Student: The target is a bacterial ferredoxin, with this sequence: MAHIVCEPCFDCKYTDCVVVCPVDCFYEGAQMLFIHPDECIDCEACVPECPVEAIFHEDNVPDEWKEFTPLNAEESPKCPVITEKKTALEGESCSGKS

The starting minibinder is: NLLRMLERELKFNIRRAFYIKIARVLTKEGNPELAKELISKMENGSDEQVRRAFERVMKHKIVRKYFAEVREETKEEAKRLRRKIKIAKALQ

Here is the predicted structure of the unmutated complex.
């Protein structure tokens, strides 16, 4: 069981969540962050830190975002770990811009 | 299987240790009632009750101020978890 970064993170990458992760299980993709499901301890610390509410417990991922569960598992080992807040990407598709 | 059960137990133990560290910070900084609530939900609550209690805890400025120490201690414990899982996989 783990938490899953879902679609609202895409193109935003606010990275507020990574600084509160006690096990450093966030990985940085080009357009979104991913959580490594084997490393996550389900502590909930990151959930309220995401400005676009992109992070869900695996059992609570909305049906429209079910594809993000395997995506996090597949992409996180391919990406570098991120442990510090960075300037957000805030690309054109980021729903959190305004 | 047995490996999956071991992984879950180790994750739970690290999570419990993390919550206890947060509760100690809350108590030292003058919010023992919130600390007791967090521990009570960890021991007796559903996962949702724990999440909601922790959401309140992380909004507290005192907790955020001291979180770096808690994080470093939890990372060291997580290194032991990752090593134990790696060894168990190699023995499988």
């Amino acid at each position: 069981m783990a938490h899953i970064v879902c679609e609202p993170c895409f193109d935003c990458k606010y990275t507020d969540c990574v600084v509160v992760c006690p096990v450093d299980c966030f990985y940085e993709g080009a357009q979104m962050l991913f959580i490594h499901p084997d490393e996550c301890i389900d502590c909930e610390a990151c959930v309220p830190e995401c400005p676009v509410e992109a992070i869900f417990h695996e059992d609570n991922v909305p049906d429209e975002w079910k594809e993000f569960t395997p995506l996090n598992a597949e992409e996180s080992p391919k990406c570098p770990v991120i442990t510090e807040k960075k300037t957000a990407l805030e690309g054109e598709s980021c729903s959190g811009k305004s | 299987n047995l490996l999956r059960m071991l992984e879950r137990e180790l994750k739970f133990n690290i999570r419990r240790a993390f919550y206890i560290k947060i509760a100690r910070v809350l108590t030292k900084e003058g919010n023992p009632e919130l600390a007791k609530e967090l521990i009570s939900k960890m021991e007796n609550g559903s996962d949702e009750q724990v999440r909601r209690a922790f959401e309140r805890v992380m909004k507290h400025k005192i907790v955020r101020k001291y979180f770096a120490e808690v994080r470093e201690e939890t990372k060291e414990e997580a290194k032991r978890l990752r090593r134990k899982i790696k060894i168990a996989k190699a023995l499988q």

Where do they meet?

Tutor: Binder helices 1, 3 and 4 cover a largely looped surface of the target. It has a nonpolar stretch from Val18 to Val23 and another patch from Cys40 to Ala45, with acidic residues such as Asp24, Glu44 and Glu49 among and around them. All structures and binding effects here are model predictions, not experimental findings.

Student: With the starting design as the baseline, the first step is the binder mutation Ile14Glu. What happens?

Tutor: Ile14, in helix 1, rests against the target's Ile41. The predicted effect is negative. The binder can no longer be placed reliably, probably because a charge suits that nonpolar neighbor poorly.

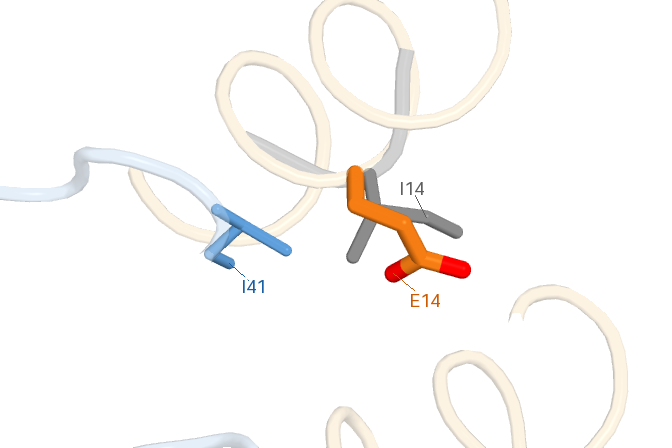
Ile14Glu beside the target's Ile41, with the old side chain gray, the new one orange and target residues blue. Only one of the repeated predictions is pictured each time, with dashes for its possible hydrogen bonds; the text goes by what most predictions agree on, which may be fewer bonds.

Student: What about Phe54Met, in helix 3?

Tutor: Phe54 lies against the target's Glu44 and Ala45. The mutation is expected to enhance affinity greatly, and it becomes the baseline. Methionine keeps both partners, while the binder's Met58 now reaches Ala45 too. A flexible nonpolar chain may let the helix settle better than a rigid ring does.

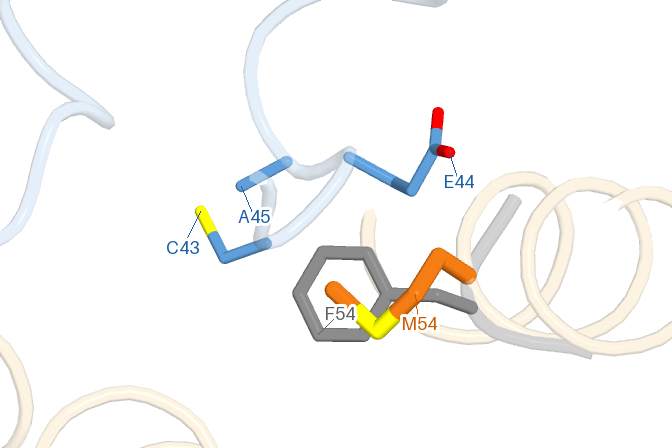
Phe54Met with the target's Cys43, Glu44 and Ala45.

Student: And Lys75Arg, in helix 4?

Tutor: Lys75 touches the target's Pro22 and forms a salt bridge with its Asp24. The swap is predicted to be tolerated, with no real change, so lysine stays. Arginine keeps the bridge, suggesting that either positive group serves.

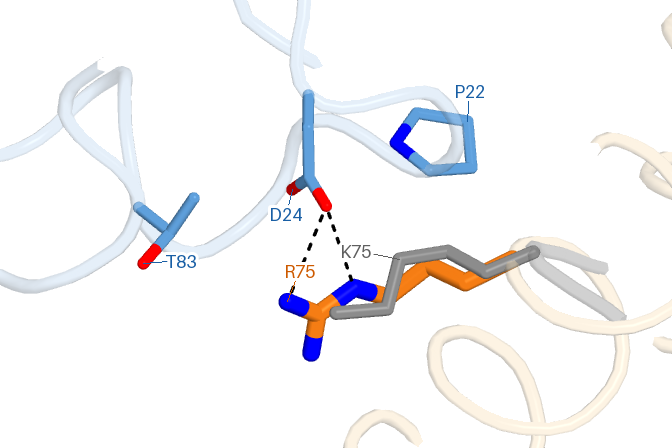
Lys75Arg near the target's Pro22, Asp24 and Thr83.

Student: How does Arg15Tyr fare?

Tutor: Arg15, in helix 1, hydrogen-bonds to the backbone of the target's Ile41 and lies along Ile41 and Cys43. Tyrosine is predicted to be severely damaging. No dependable binding arrangement emerges; a stiff, neutral ring probably cannot copy arginine's reach to the backbone.

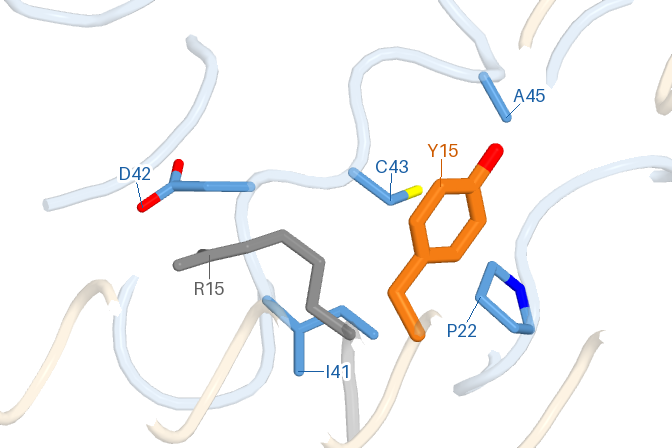
Arg15Tyr with the target's Ile41, Asp42 and Cys43.

Student: What does Phe67Met do?

Tutor: Phe67, in helix 4, covers the target's Val20. The predicted effect is positive, and this is the new baseline. Methionine still covers Val20, and the binder's Arg71 gains contact with the target's Cys21, although some contacts elsewhere go. The slimmer chain may allow a closer local fit.

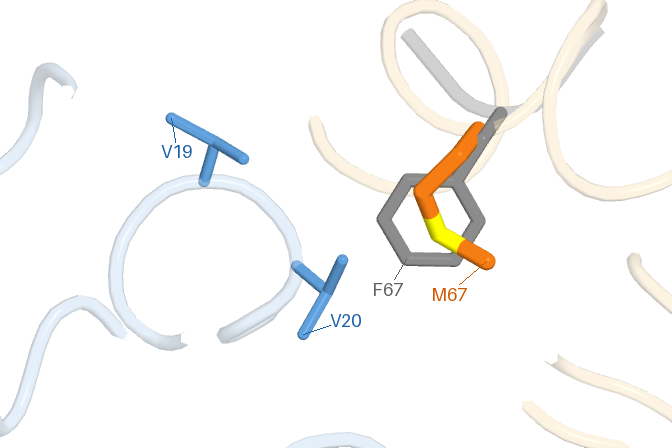
Phe67Met next to the target's Val19 and Val20.

Student: Suppose two change together, Phe18Glu + Arg51Asn?

Tutor: Phe18, in helix 1, sits among the target's Pro22, Cys43 and Ala45, while Arg51, in helix 3, leans on its Glu44. The pair is expected to reduce affinity sharply. The binder's position becomes uncertain. Burying a carboxylate looks costly, but losing a positive charge beside Glu44 could contribute too.

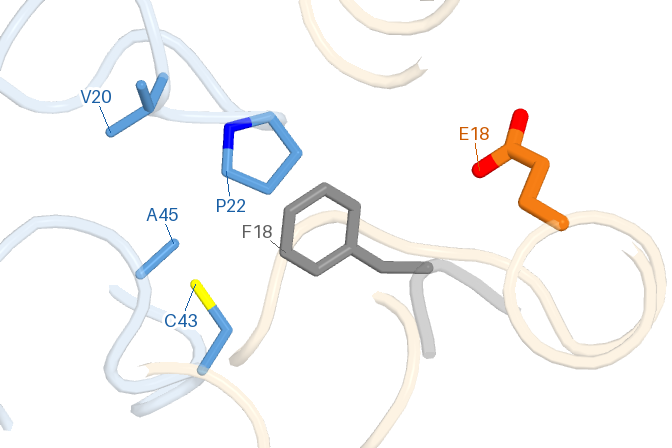
Phe18Glu, overlaid on the earlier design's pose, with the target's Pro22, Cys43 and Ala45.

Student: And Phe18Leu + Tyr19Phe?

Tutor: Next to Phe18 in its nonpolar niche, Tyr19 touches the target's Cys43 and hydrogen-bonds to its backbone. The predicted effect is strongly negative. Leucine reaches only Cys43, Phe19 has no lasting partner, and the binder's Arg15 loses its backbone bond. Both the smaller side chain and the missing hydroxyl could loosen helix 1.

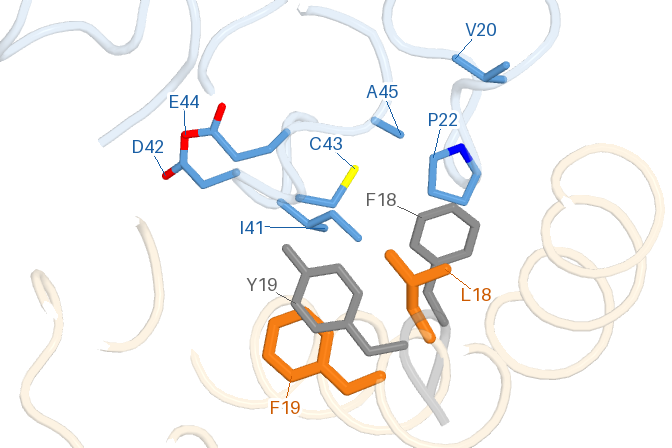
Phe18Leu + Tyr19Phe with the target's Pro22, Cys43 and Ala45.

Student: What about Arg71Tyr?

Tutor: Arg71, in helix 4, hydrogen-bonds to the backbone of the target's Val18, Val19, Cys21 and Thr83, and forms a salt bridge with its Asp24. This mutation is predicted to be highly damaging. Tyrosine bonds to the backbone of Val20 and touches Pro22, but the old network is gone. A hydroxyl apparently cannot replace a charged group that donates hydrogen bonds in several directions.

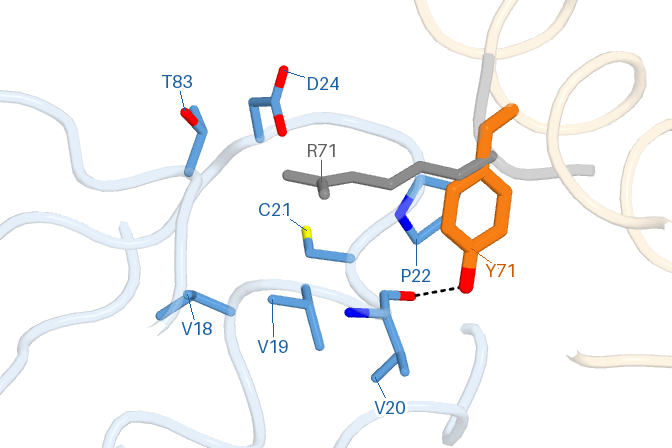
Arg71Tyr amid the target's Val18 to Pro22, Asp24 and Thr83.

Student: Back in helix 1, what comes of Lys11Pro + Ile14Val?

Tutor: Lys11 hydrogen-bonds to the backbone of the target's Pro37 and Cys40, and both it and Ile14 touch the target's Ile41. Together the mutations are expected to reduce affinity greatly. The complex has no trustworthy arrangement. Proline removes the amine and may distort the helix, while valine has less reach; their shares cannot be separated.

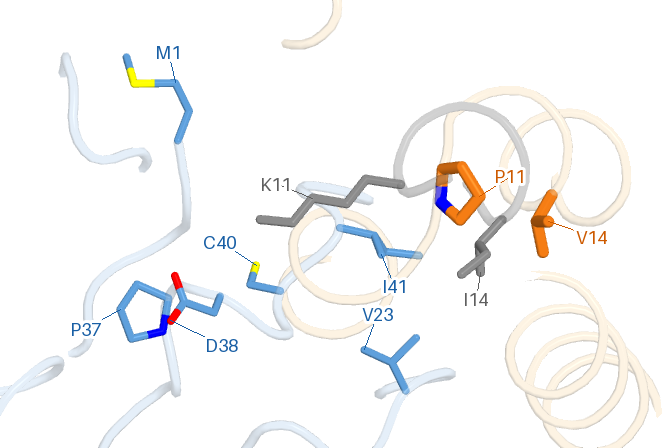
Lys11Pro + Ile14Val, overlaid on the earlier design's pose, with the target's Pro37, Cys40 and Ile41.

Student: And Arg15Asn + Lys75Gln?

Tutor: Arg15 bonds to the backbone of the target's Ile41, and Lys75 pairs with its Asp24. Here the predicted effect is negative. Asparagine still touches Ile41 and Cys43 but misses the backbone bond, and glutamine turns the salt bridge into a neutral hydrogen bond. Either loss of charge could matter against this acidic target.

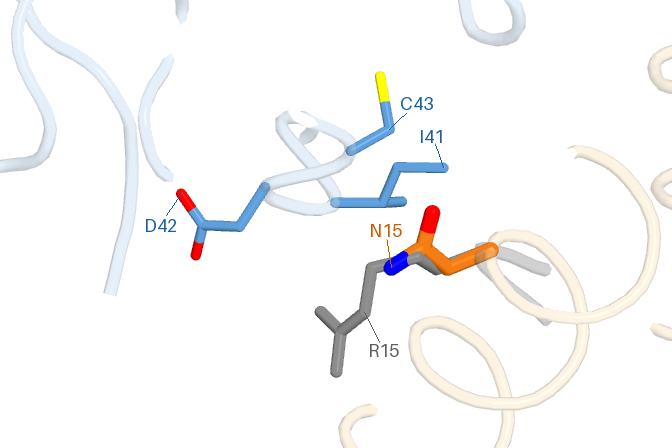
Arg15Asn with the target's Ile41, Asp42 and Cys43.

Student: How about Tyr19Phe + Arg71Thr?

Tutor: Tyr19 holds the backbone of the target's Cys43, and Arg71 has its network around the target's Cys21 and Asp24. The combination is predicted to be very damaging. The binder shifts, Phe19 makes no stable contact, and threonine reaches only the target's Val20. Releasing anchors on both patches at once probably explains the movement.

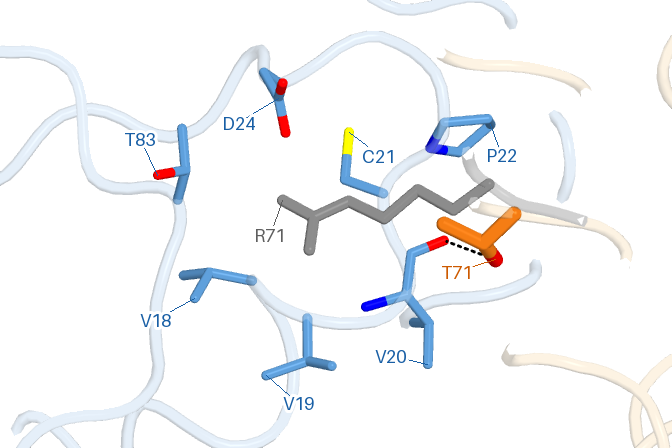
Arg71Thr with the target's Val18 to Pro22, Asp24 and Thr83.

Student: What happens with Arg15Glu + Met54Ile?

Tutor: Arg15 lies along the target's Ile41 and Cys43, and Met54 against its Glu44 and Ala45. The predicted effect is heavily negative, and the binder finds no clear placement. Glutamate brings negative charge near the target's Asp42, and branched isoleucine may fit poorly, but this step cannot tell those apart.

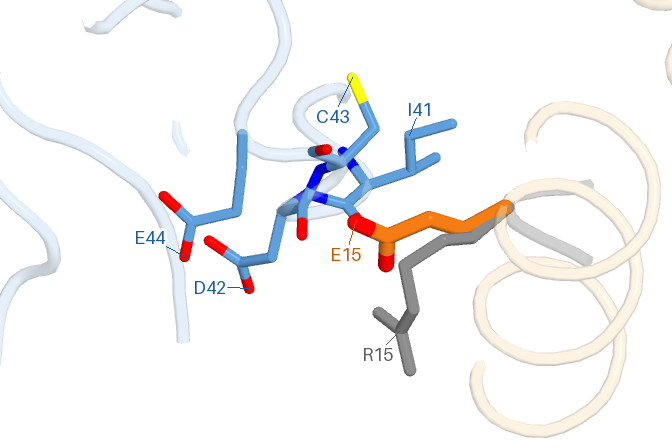
Arg15Glu, overlaid on the earlier design's pose, with the target's Ile41, Asp42, Cys43 and Glu44.

Student: And Arg64Lys + Tyr66Phe, in helix 4?

Tutor: Arg64 forms a salt bridge with the target's Glu49, whereas Tyr66 has no consistent target contact. The pair is predicted to be advantageous and is carried into the baseline. Lysine only grazes Glu49, and Phe66 stays clear of the target. The contacts do not explain the gain, and neither mutation can be credited alone.

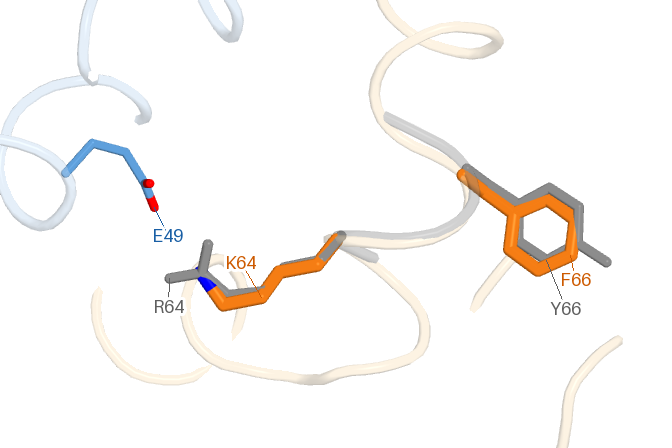
Arg64Lys + Tyr66Phe with the target's Glu49.

Student: What does Met54Arg bring?

Tutor: Met54 nestles against the target's Glu44 and Ala45. Arginine is expected to reduce affinity substantially. It forms a salt bridge with Glu44 but gives up the snug contact with both residues, and the binder's Met58 leaves the target's Pro48. Nonpolar fit seems worth more here than a charge pair.

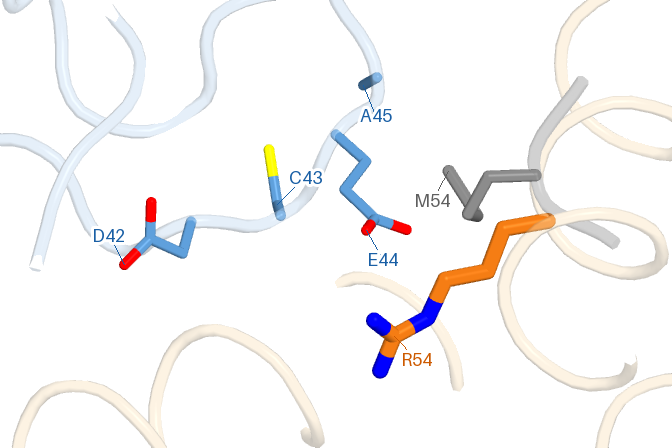
Met54Arg with the target's Asp42 to Ala45.

Student: And Arg15Tyr + Tyr19Trp?

Tutor: Both old residues touch the target's Cys43, with Arg15 bonding to the backbone of its Ile41 and Tyr19 to that of Cys43. The result is predicted to be seriously damaging. Tyr15 keeps contact with Cys43 and tryptophan scarcely meets it, but both hydrogen bonds vanish. Arg15Tyr already fared badly alone, so tryptophan's own cost is unclear.

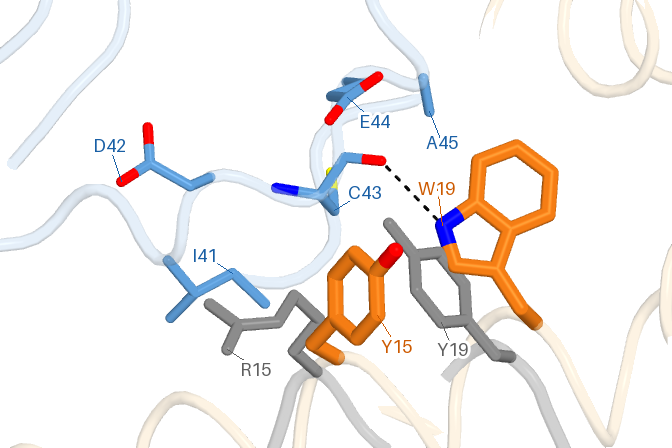
Arg15Tyr + Tyr19Trp with the target's Ile41 to Ala45.

Student: What about Ile14Ala?

Tutor: Ile14 still rests on the target's Ile41. The predicted effect is negative. Alanine keeps the contact, but presumably buries less surface. Taken with the glutamate result, this suggests that both size and nonpolar character matter.

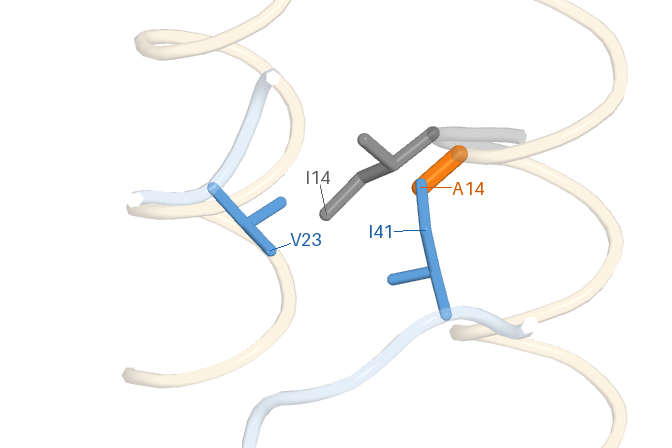
Ile14Ala near the target's Val23 and Ile41.

Student: And Arg51Ile?

Tutor: Arg51 leans on the target's Glu44. This mutation is expected to reduce affinity. Isoleucine touches Glu44 too, so the contacts leave the drop unexplained. General attraction to an acidic surface may be what arginine adds.

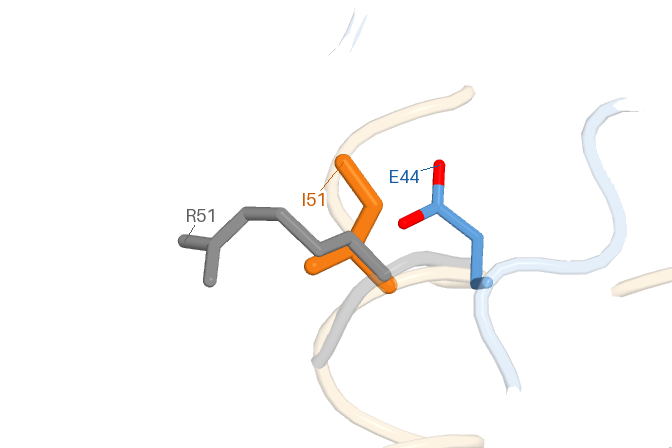
Arg51Ile beside the target's Glu44.

Student: How does Arg15Glu do by itself?

Tutor: Arg15 bonds to the backbone of the target's Ile41 and touches its Cys43. The reversal is predicted to be severely damaging. Again the binder cannot be placed with any certainty. Glutamate cannot donate that hydrogen bond and is probably repelled by nearby acids. It could account for the earlier paired result, leaving Met54Ile unresolved.

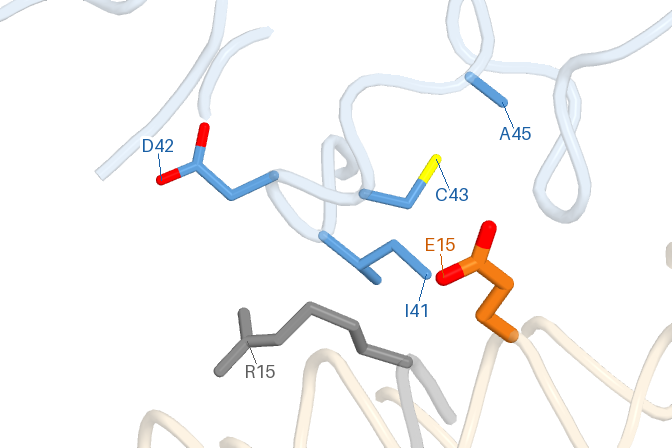
Arg15Glu with the target's Ile41, Asp42, Cys43 and Ala45.

Student: And Tyr19Phe alone?

Tutor: Tyr19 touches the target's Cys43 and bonds to its backbone. The predicted effect is negative. The ring stays in contact, but the bond is lost, and the binder's Arg15 switches from the backbone of the target's Ile41 to that of Asp42. The hydroxyl therefore seems useful, though its loss costs less than the pairs that included it.

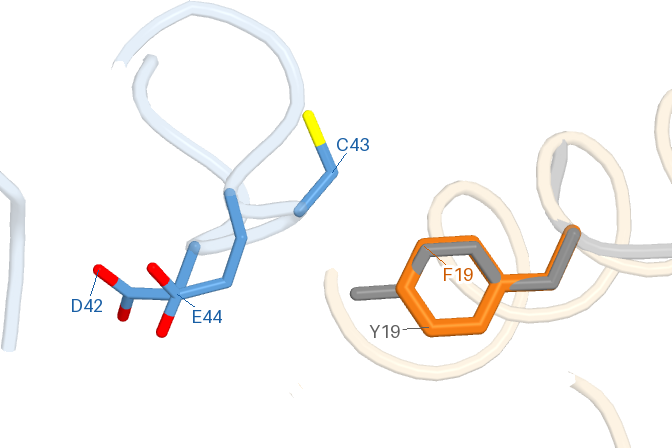
Tyr19Phe with the target's Asp42, Cys43 and Glu44.

Student: Which design comes out best?

Tutor: The one carrying Phe54Met + Arg64Lys + Tyr66Phe + Phe67Met. It is predicted to bind far better than the start, with a confidently modelled interface. Its sequence is: NLLRMLERELKFNIRRAFYIKIARVLTKEGNPELAKELISKMENGSDEQVRRAMERVMKHKIVKKFMAEVREETKEEAKRLRRKIKIAKALQ

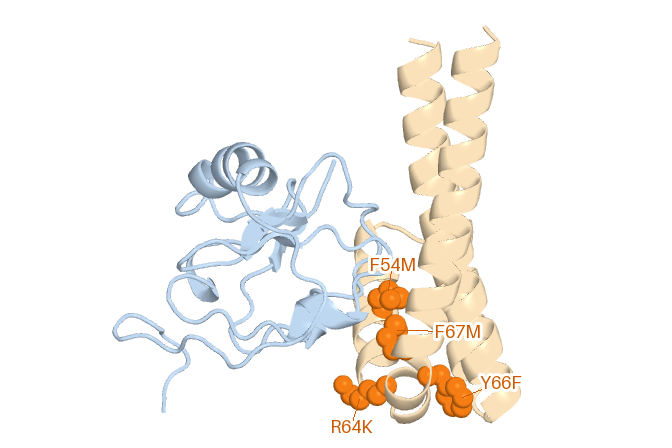
The final complex, with the target pale blue, the binder pale orange and side chains that differ from the start as orange spheres.

Student: So what does this target want from a binder?

Tutor: The predictions favor hydrogen-bond donors that reach its exposed backbone: the binder's Arg15 at Ile41, Tyr19 at Cys43, and Arg71 around Cys21, where it also pairs with Asp24. Lys11 plays a similar part near the target's Cys40, though it is never changed alone.

They also favor nonpolar cover: the binder's Ile14 on Ile41, probably Phe18 across Pro22, Cys43 and Ala45, and methionine over phenylalanine at binder positions 54 and 67, facing Ala45 and Val20. Positive residues appear to suit binder positions 51 and 75, near the target's Glu44 and Asp24, while a firm salt bridge to its Glu49 seems dispensable.

They disfavor glutamate at binder positions 14 and 15, shrinking Ile14, removing the Tyr19 hydroxyl, replacing Arg15 or Arg71 with tyrosine, and trading the nonpolar fit at position 54 for a salt bridge.